Interviewer: What is the target?

Designer: A protein-disulfide isomerase from Kitasatospora, or possibly one domain of it.

Interviewer: And the site?

Designer: A mostly helical surface, where a greasy patch of leucine and isoleucine lies among charged side chains and short loops. All structures here are computed, as is every verdict on whether binding rises, falls or holds; nothing is measured.

Interviewer: The target's sequence is: MTEGSLPQLEFWCELQCPDCRTALDDVRALRERYGDALTISLRHFPLEKHKHAYAAAEAAEEAFAQGRGWPFVEAVLARVDELDKRGQQLLLEVAAQVGLDAEEVELALIDGRHTLVVDADQAEGKAIGVTGTPTYLVAGKRLDGGQSQQGLLERITELLEA

The starting design, a 91-residue minibinder, is: DERRERDRLLREIEEFFEEFLRLAREGKDKEAREALREVKEELGDRVSASRLIRRFREFLRERGLFGSPEEEKEARKIMRKFMEYVDKAYQ

The two are predicted to dock like this:
Amino acid sequence: MTEGSLPQLEFWCELQCPDCRTALDDVRALRERYGDALTISLRHFPLEKHKHAYAAAEAAEEAFAQGRGWPFVEAVLARVDELDKRGQQLLLEVAAQVGLDAEEVELALIDGRHTLVVDADQAEGKAIGVTGTPTYLVAGKRLDGGQSQQGLLERITELLEA
Amino acid sequence: DERRERDRLLREIEEFFEEFLRLAREGKDKEAREALREVKEELGDRVSASRLIRRFREFLRERGLFGSPEEEKEARKIMRKFMEYVDKAYQ
């Protein structure tokens, strides 16, 4: 009998993207359904047209390093409409709100310590055909979140349990 | 000629980076902020805020400002000002 491990789910995400805010409902549903059996990895795909998306990705990596990555990602996306005008100020405010060391988040933005991770994610996303966010990768299949919202959670569940 | 225009723009950006660094080191914050606003007006939408910040960070790193604890402290102060002024200019 197999030990039963699920494929990893990659959530290709951009924190200045309102569709990624909507996608968090699906991410939460998957977490509720599978618990610790499912690993959901955030992969960065900052879009050039969104002027604060890259900095938000860097801040998110610092938040993951501090052990509060998903609370930070969810809080930033919940306030995504503010990000365009407030930029770094919002990112640091959210960092404090979710219990991060916000001074260390600011230093991470200043010294670019996470740039290599963000750039590597962006390059890999392009190589596998990611053209927008949200995009899911599970069991080798790429699912574009922006093209069909209906049934996407069911399709992901099918791939996870195949 | 599109290449010549691009090369001229890149030289202008680097000249601005040198001016900004000098002004920031001299504590001339108003002048540094104005210089950045002026270059943003010339750049328009051709260079995003994120790209400008990353280029300036590389500019500082290439000049050794992240090399020692003392230099890193100065670089962080300058980067903080640069990022703040970029945010305001790109609003």

We call the best design so far the template, and each variant is made from it. Is predicted binding lower or higher after R54Q+M83E? The binder's Arg54 rests against the target's Tyr54, and its Met83 against the target's Leu109 and Ile110.

Designer: Much lower. The variant has no reliable docked position, so its contacts are unknown. Putting a charged glutamate against greasy side chains is a likely cost, though the mutations are not tested separately.

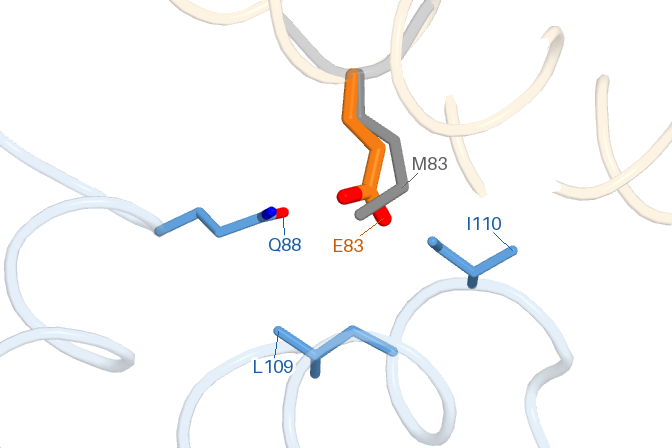
M83E, overlaid on the template's pose near the target's Gln88, Leu109 and Ile110, with the old side chain gray, the new one orange and target residues blue. In every panel, a dashed line is a polar contact in that particular model; the description keeps to bonds found in a majority of the models.

Interviewer: Does R57Q+R76F weaken or strengthen the modelled grip? The binder's Arg57 forms a salt bridge with the target's Glu58, hydrogen-bonds to the backbone of Leu109 and Ile110, and touches Asp111 and Gly112. The binder's Arg76 lies against the target's Leu107 and Ile110.

Designer: It weakens it greatly, leaving the binder's placement uncertain. Glutamine lacks arginine's charge and reach, which may undo those bonds, but the phenylalanine could also contribute.

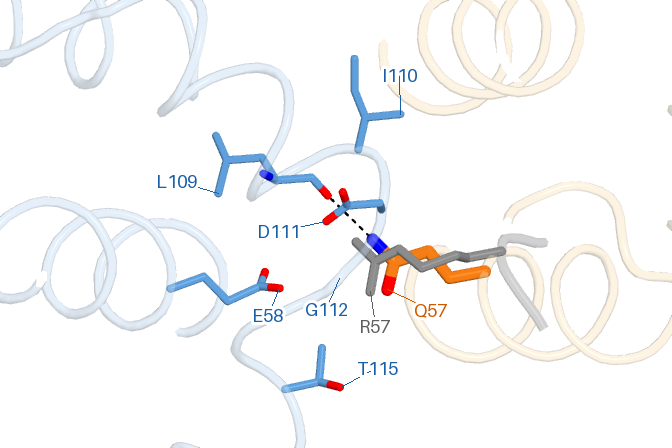
R57Q beside the target's Glu58 and the stretch from Leu109 to Gly112.

Interviewer: If M83F+Q91L were the only difference from the template, would predicted binding stay the same? The binder's Met83 covers the target's Leu109 and Ile110, and its Gln91 hydrogen-bonds to the backbone of the target's Lys85.

Designer: No, it would fall sharply, with no convincing complex. A rigid ring may fit poorly where flexible methionine sits, and leucine's side chain cannot hydrogen-bond. Either could matter.

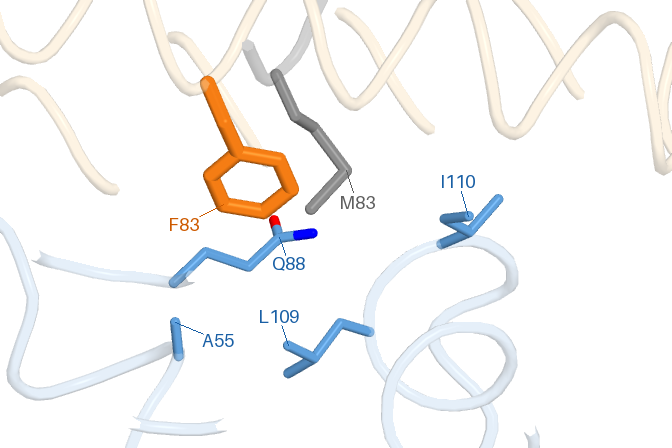
M83F with the target's Ala55, Gln88, Leu109 and Ile110.

Interviewer: R57I+R76M replaces the binder's arginines at the target's Glu58 and Leu107, both also contacting Ile110. Does computed binding go down?

Designer: Yes, a long way, and again no dependable arrangement emerges. Methionine could plausibly keep a greasy contact, whereas isoleucine cannot supply Arg57's polar bonds. I suspect position 57, without proof.

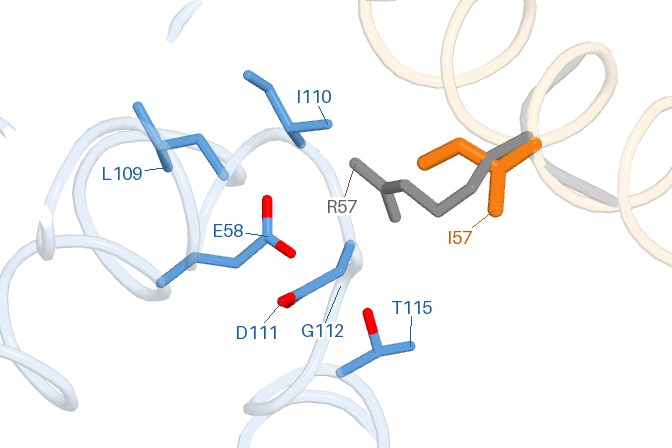
R57I, overlaid on the template's pose, near the target's Glu58 and Leu109 to Gly112.

Interviewer: The binder's Val39 has no lasting target contact, and its Asp87 grazes the target's His52 and Gln88. Is predicted binding lower or higher after V39L+D87E?

Designer: Higher, and this becomes the template. The binder's Leu39 stays off the target, while its longer Glu87 also brushes the target's Arg86 and Gly87. Such light contacts explain little. Both new residues favor helices more than the old ones, so a steadier binder is one possibility.

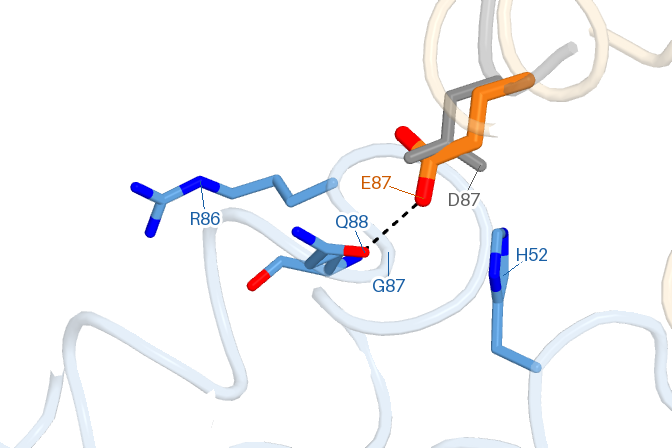
D87E beside the target's His52, Arg86, Gly87 and Gln88.

Interviewer: Does R61K+R76S weaken or strengthen the modelled hold? The binder's Arg61 hydrogen-bonds to the backbone of the target's Asp111, and its Arg76 leans on the target's Leu107 and Ile110.

Designer: It weakens it severely, and the binder finds no clear seat. Lysine keeps the charge but lacks arginine's broad hydrogen-bonding tip, and serine is probably too short to cover the greasy patch. The cost cannot be divided between them.

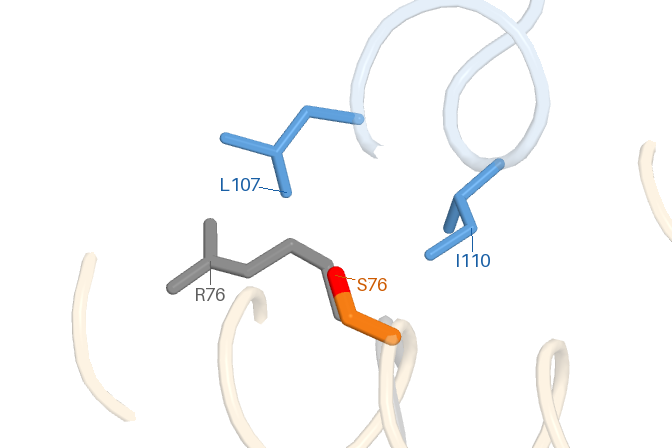
R76S with the target's Leu107 and Ile110.

Interviewer: The binder's Ser48 hydrogen-bonds to the target's Glu48, and its Glu87 skims the target's His52 and Arg86 to Gln88. With S48A+E87D, would predicted binding stay the same?

Designer: Yes, essentially, so the template stands. The binder's Ala48 still touches the target's Glu48, and its Asp87 grazes the target's His52 and Arg86. The serine's bond seems dispensable, and reverting position 87 casts doubt on glutamate as the source of the earlier gain.

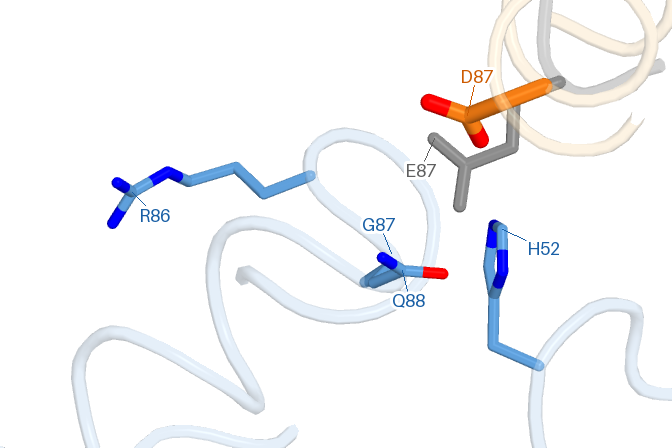
E87D near the target's His52, Arg86, Gly87 and Gln88.

Interviewer: R61I+R63K changes the binder's Arg61, bonded to the target's Asp111 backbone, and its Arg63, which has no regular partner on the target. Does computed binding go down?

Designer: Yes, plainly. Neither new residue holds on to the target, and the binder's Phe66 loses its contact with the target's Asp111. The missing backbone bond is the likelier cause.

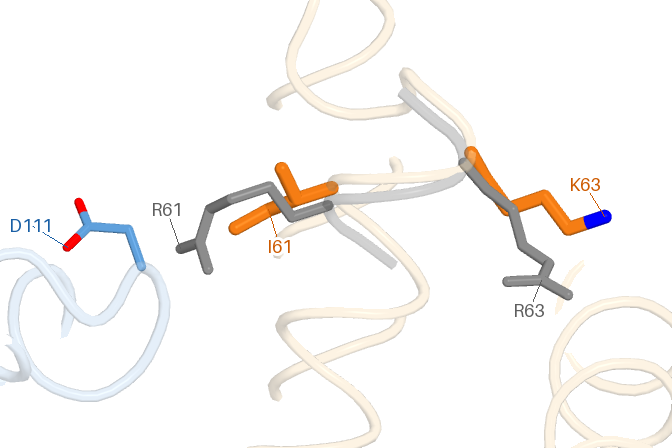
R61I+R63K with the target's Asp111.

Interviewer: Neither Glu42 nor Ala49 of the binder consistently touches the target. Is predicted binding lower or higher after E42Q+A49L?

Designer: Much higher, and both mutations join the template. The binder's Leu49 now lies against the target's Lys51, while its Gln42 remains out of contact. Lysine has a greasy stem beneath its charged tip, which leucine can cover. That is a plausible reason, though removing the charge at 42 may help too.

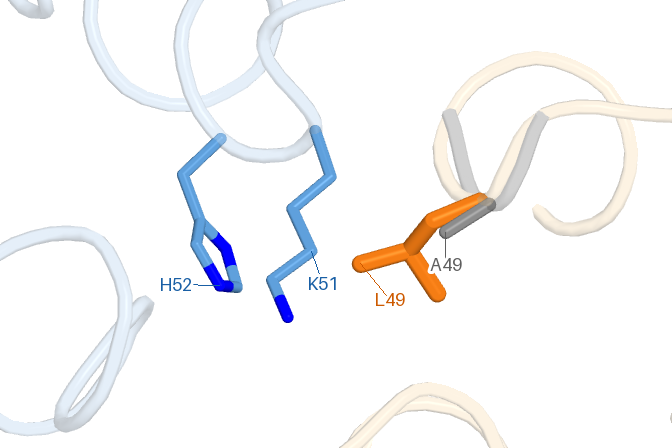
A49L beside the target's Lys51 and His52.

Interviewer: Does L49Y+M79F weaken or strengthen the modelled grip? The binder's Leu49 meets the target's Lys51, and its Met79 the target's Ile110.

Designer: It weakens it greatly. The binder's Tyr49 reaches the target's Lys51 and His52, and its Phe79 still meets Ile110. Despite some gains elsewhere, the binder's Ser50 leaves the target's Tyr54, its Arg57 loses the bond to the target's Ile110 backbone, and its Arg76 leaves the target's Leu107. The bulky rings may shift the whole binder.

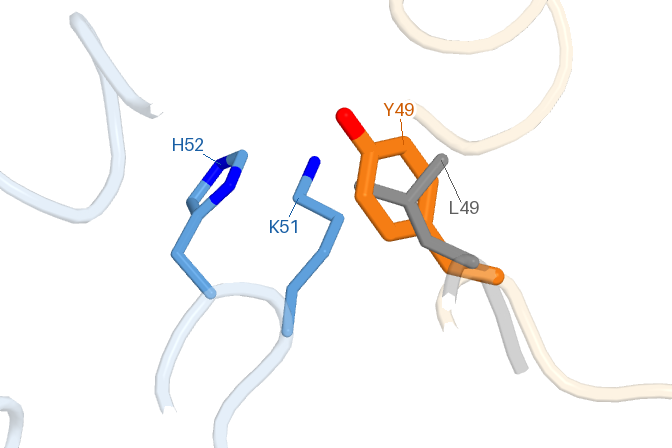
L49Y with the target's Lys51 and His52.

Interviewer: In this template the binder's Glu87 rests on the target's His52 and bonds to the Gln88 backbone, while the binder's Leu49 covers the target's Lys51. With L49D+E87H, would predicted binding stay the same?

Designer: No, it would drop steeply. The binder's Asp49 makes no stable contact, and its His87 only brushes the target's His52 and Gln88. The binder's Tyr90 loses its backbone bond with the target's Lys51, and its Arg76 pairs with the target's Asp111 but nears the like-charged Arg113. An opposite charge seems a poor substitute for covering the lysine's stem, although the histidine may share the blame.

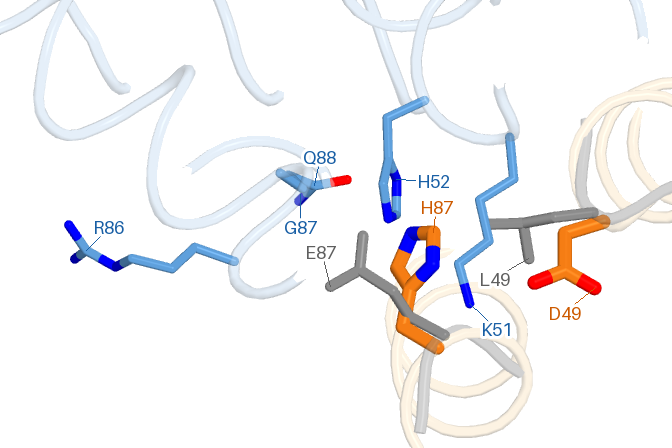
L49D+E87H near the target's Lys51, His52 and Arg86 to Gln88.

Interviewer: A24M+R55K changes binder residues with no persistent target contact. Does computed binding go down?

Designer: No, it stays about level, and the template is kept. Neither replacement engages the target, which probably explains the tolerance.

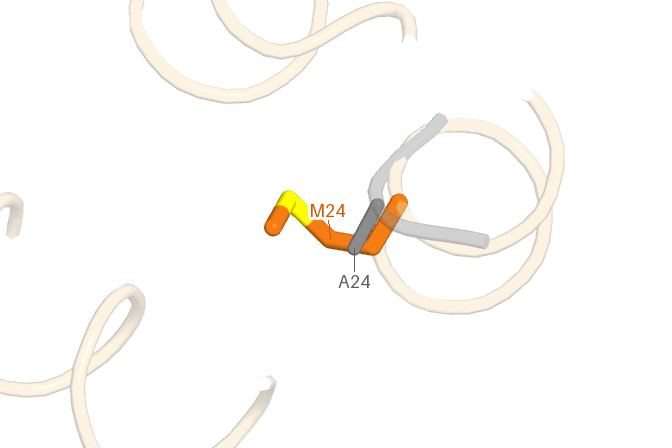
A24M, with no target residue near enough to draw.

Interviewer: Is predicted binding lower or higher after L49F+R80H? The binder's Leu49 sits on the target's Lys51, and its Arg80 lies against the target's Glu106 and Ile110, forming a salt bridge with the glutamate.

Designer: Far lower. The binder's His80 keeps only a hydrogen bond to the target's Glu106, and its Phe49 touches Lys51 and His52. As with tyrosine at 49, the binder's Ser50 leaves the target's Tyr54 and its Arg57 loses the Ile110 backbone bond. That repetition suggests a ring here displaces the binder, but the lost salt bridge may also count.

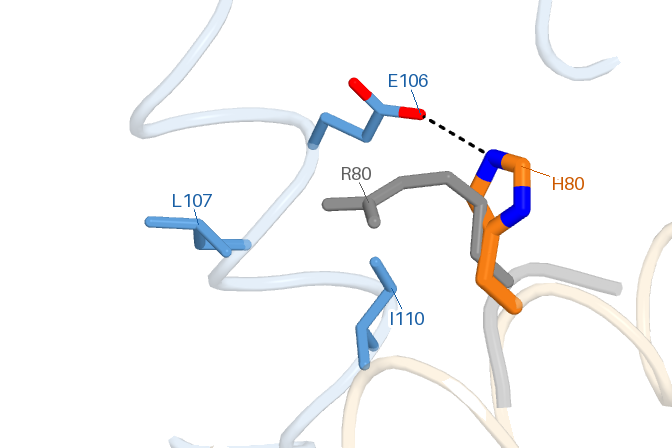
R80H with the target's Glu106, Leu107 and Ile110.

Interviewer: Does R51L+R54Q weaken or strengthen the modelled hold? The binder's Arg51 pairs with the target's Glu48, and its Arg54 lies on the target's Tyr54 and now pairs with Asp119.

Designer: Neither; it is essentially unchanged, and the template stays. Both salt bridges disappear, but the binder's Gln54 still rests on the target's Tyr54. Exposed charge pairs often add little because water competes for them. This also points to M83E as the trouble in R54Q+M83E, though the template has changed since.

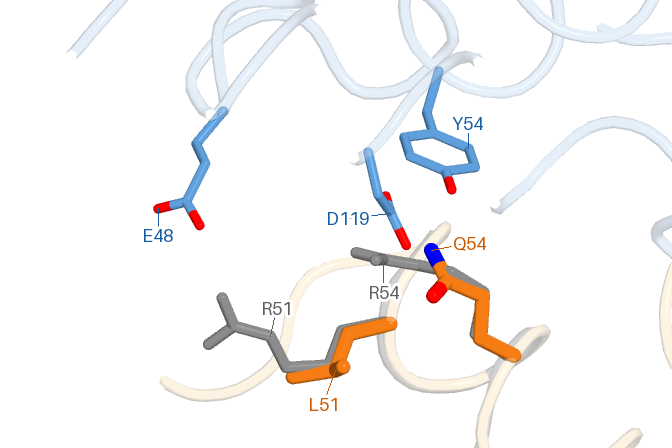
R51L+R54Q beside the target's Glu48, Tyr54 and Asp119.

Interviewer: The binder's Leu9 and Lys30 have no sustained contact with the target. With L9A+K30E, would predicted binding stay the same?

Designer: Yes, about the same, so neither is carried forward. Both positions stay off the interface. The binder's Glu87 gains a hydrogen bond to the target's His52 and its Ser48 stops nestling against the target's Glu48, apparently to little net effect.

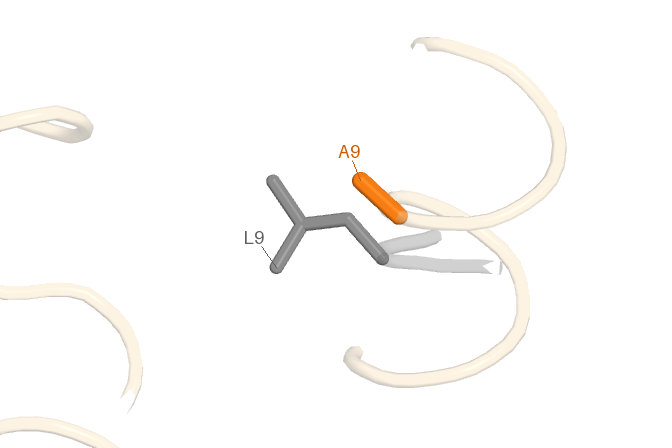
L9A, with no target residue close enough to show.

Interviewer: Which design is best overall?

Designer: The one carrying V39L+E42Q+A49L+D87E. It is predicted to bind far better than the start, with a confidently modelled interface. Its sequence is: DERRERDRLLREIEEFFEEFLRLAREGKDKEAREALRELKEQLGDRVSLSRLIRRFREFLRERGLFGSPEEEKEARKIMRKFMEYVEKAYQ

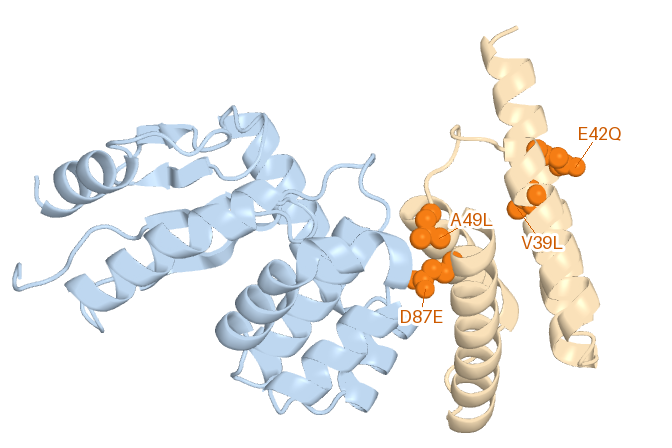
The final complex, with the target pale blue, the binder pale orange and side chains that differ from the start as orange spheres.

Interviewer: What does this target want from a binder?

Designer: With the caution that mutations come in pairs, the predictions favor long, flexible side chains around the target's Ile110 and its neighboring leucines: the binder's Met79, Met83, Arg76 and Arg80, the last also pairing with the target's Glu106. They favor arginines at binder positions 57 and 61, bonding to the target's backbone from Leu109 to Asp111, and a medium-sized greasy residue, leucine, at binder position 49 against the target's Lys51.

The salt bridges from binder positions 51 and 54 look optional, and either acidic residue seems acceptable at 87. The predictions argue against rings or aspartate at 49, a negative charge or added bulk against the greasy patch, and shortening the arginines around it.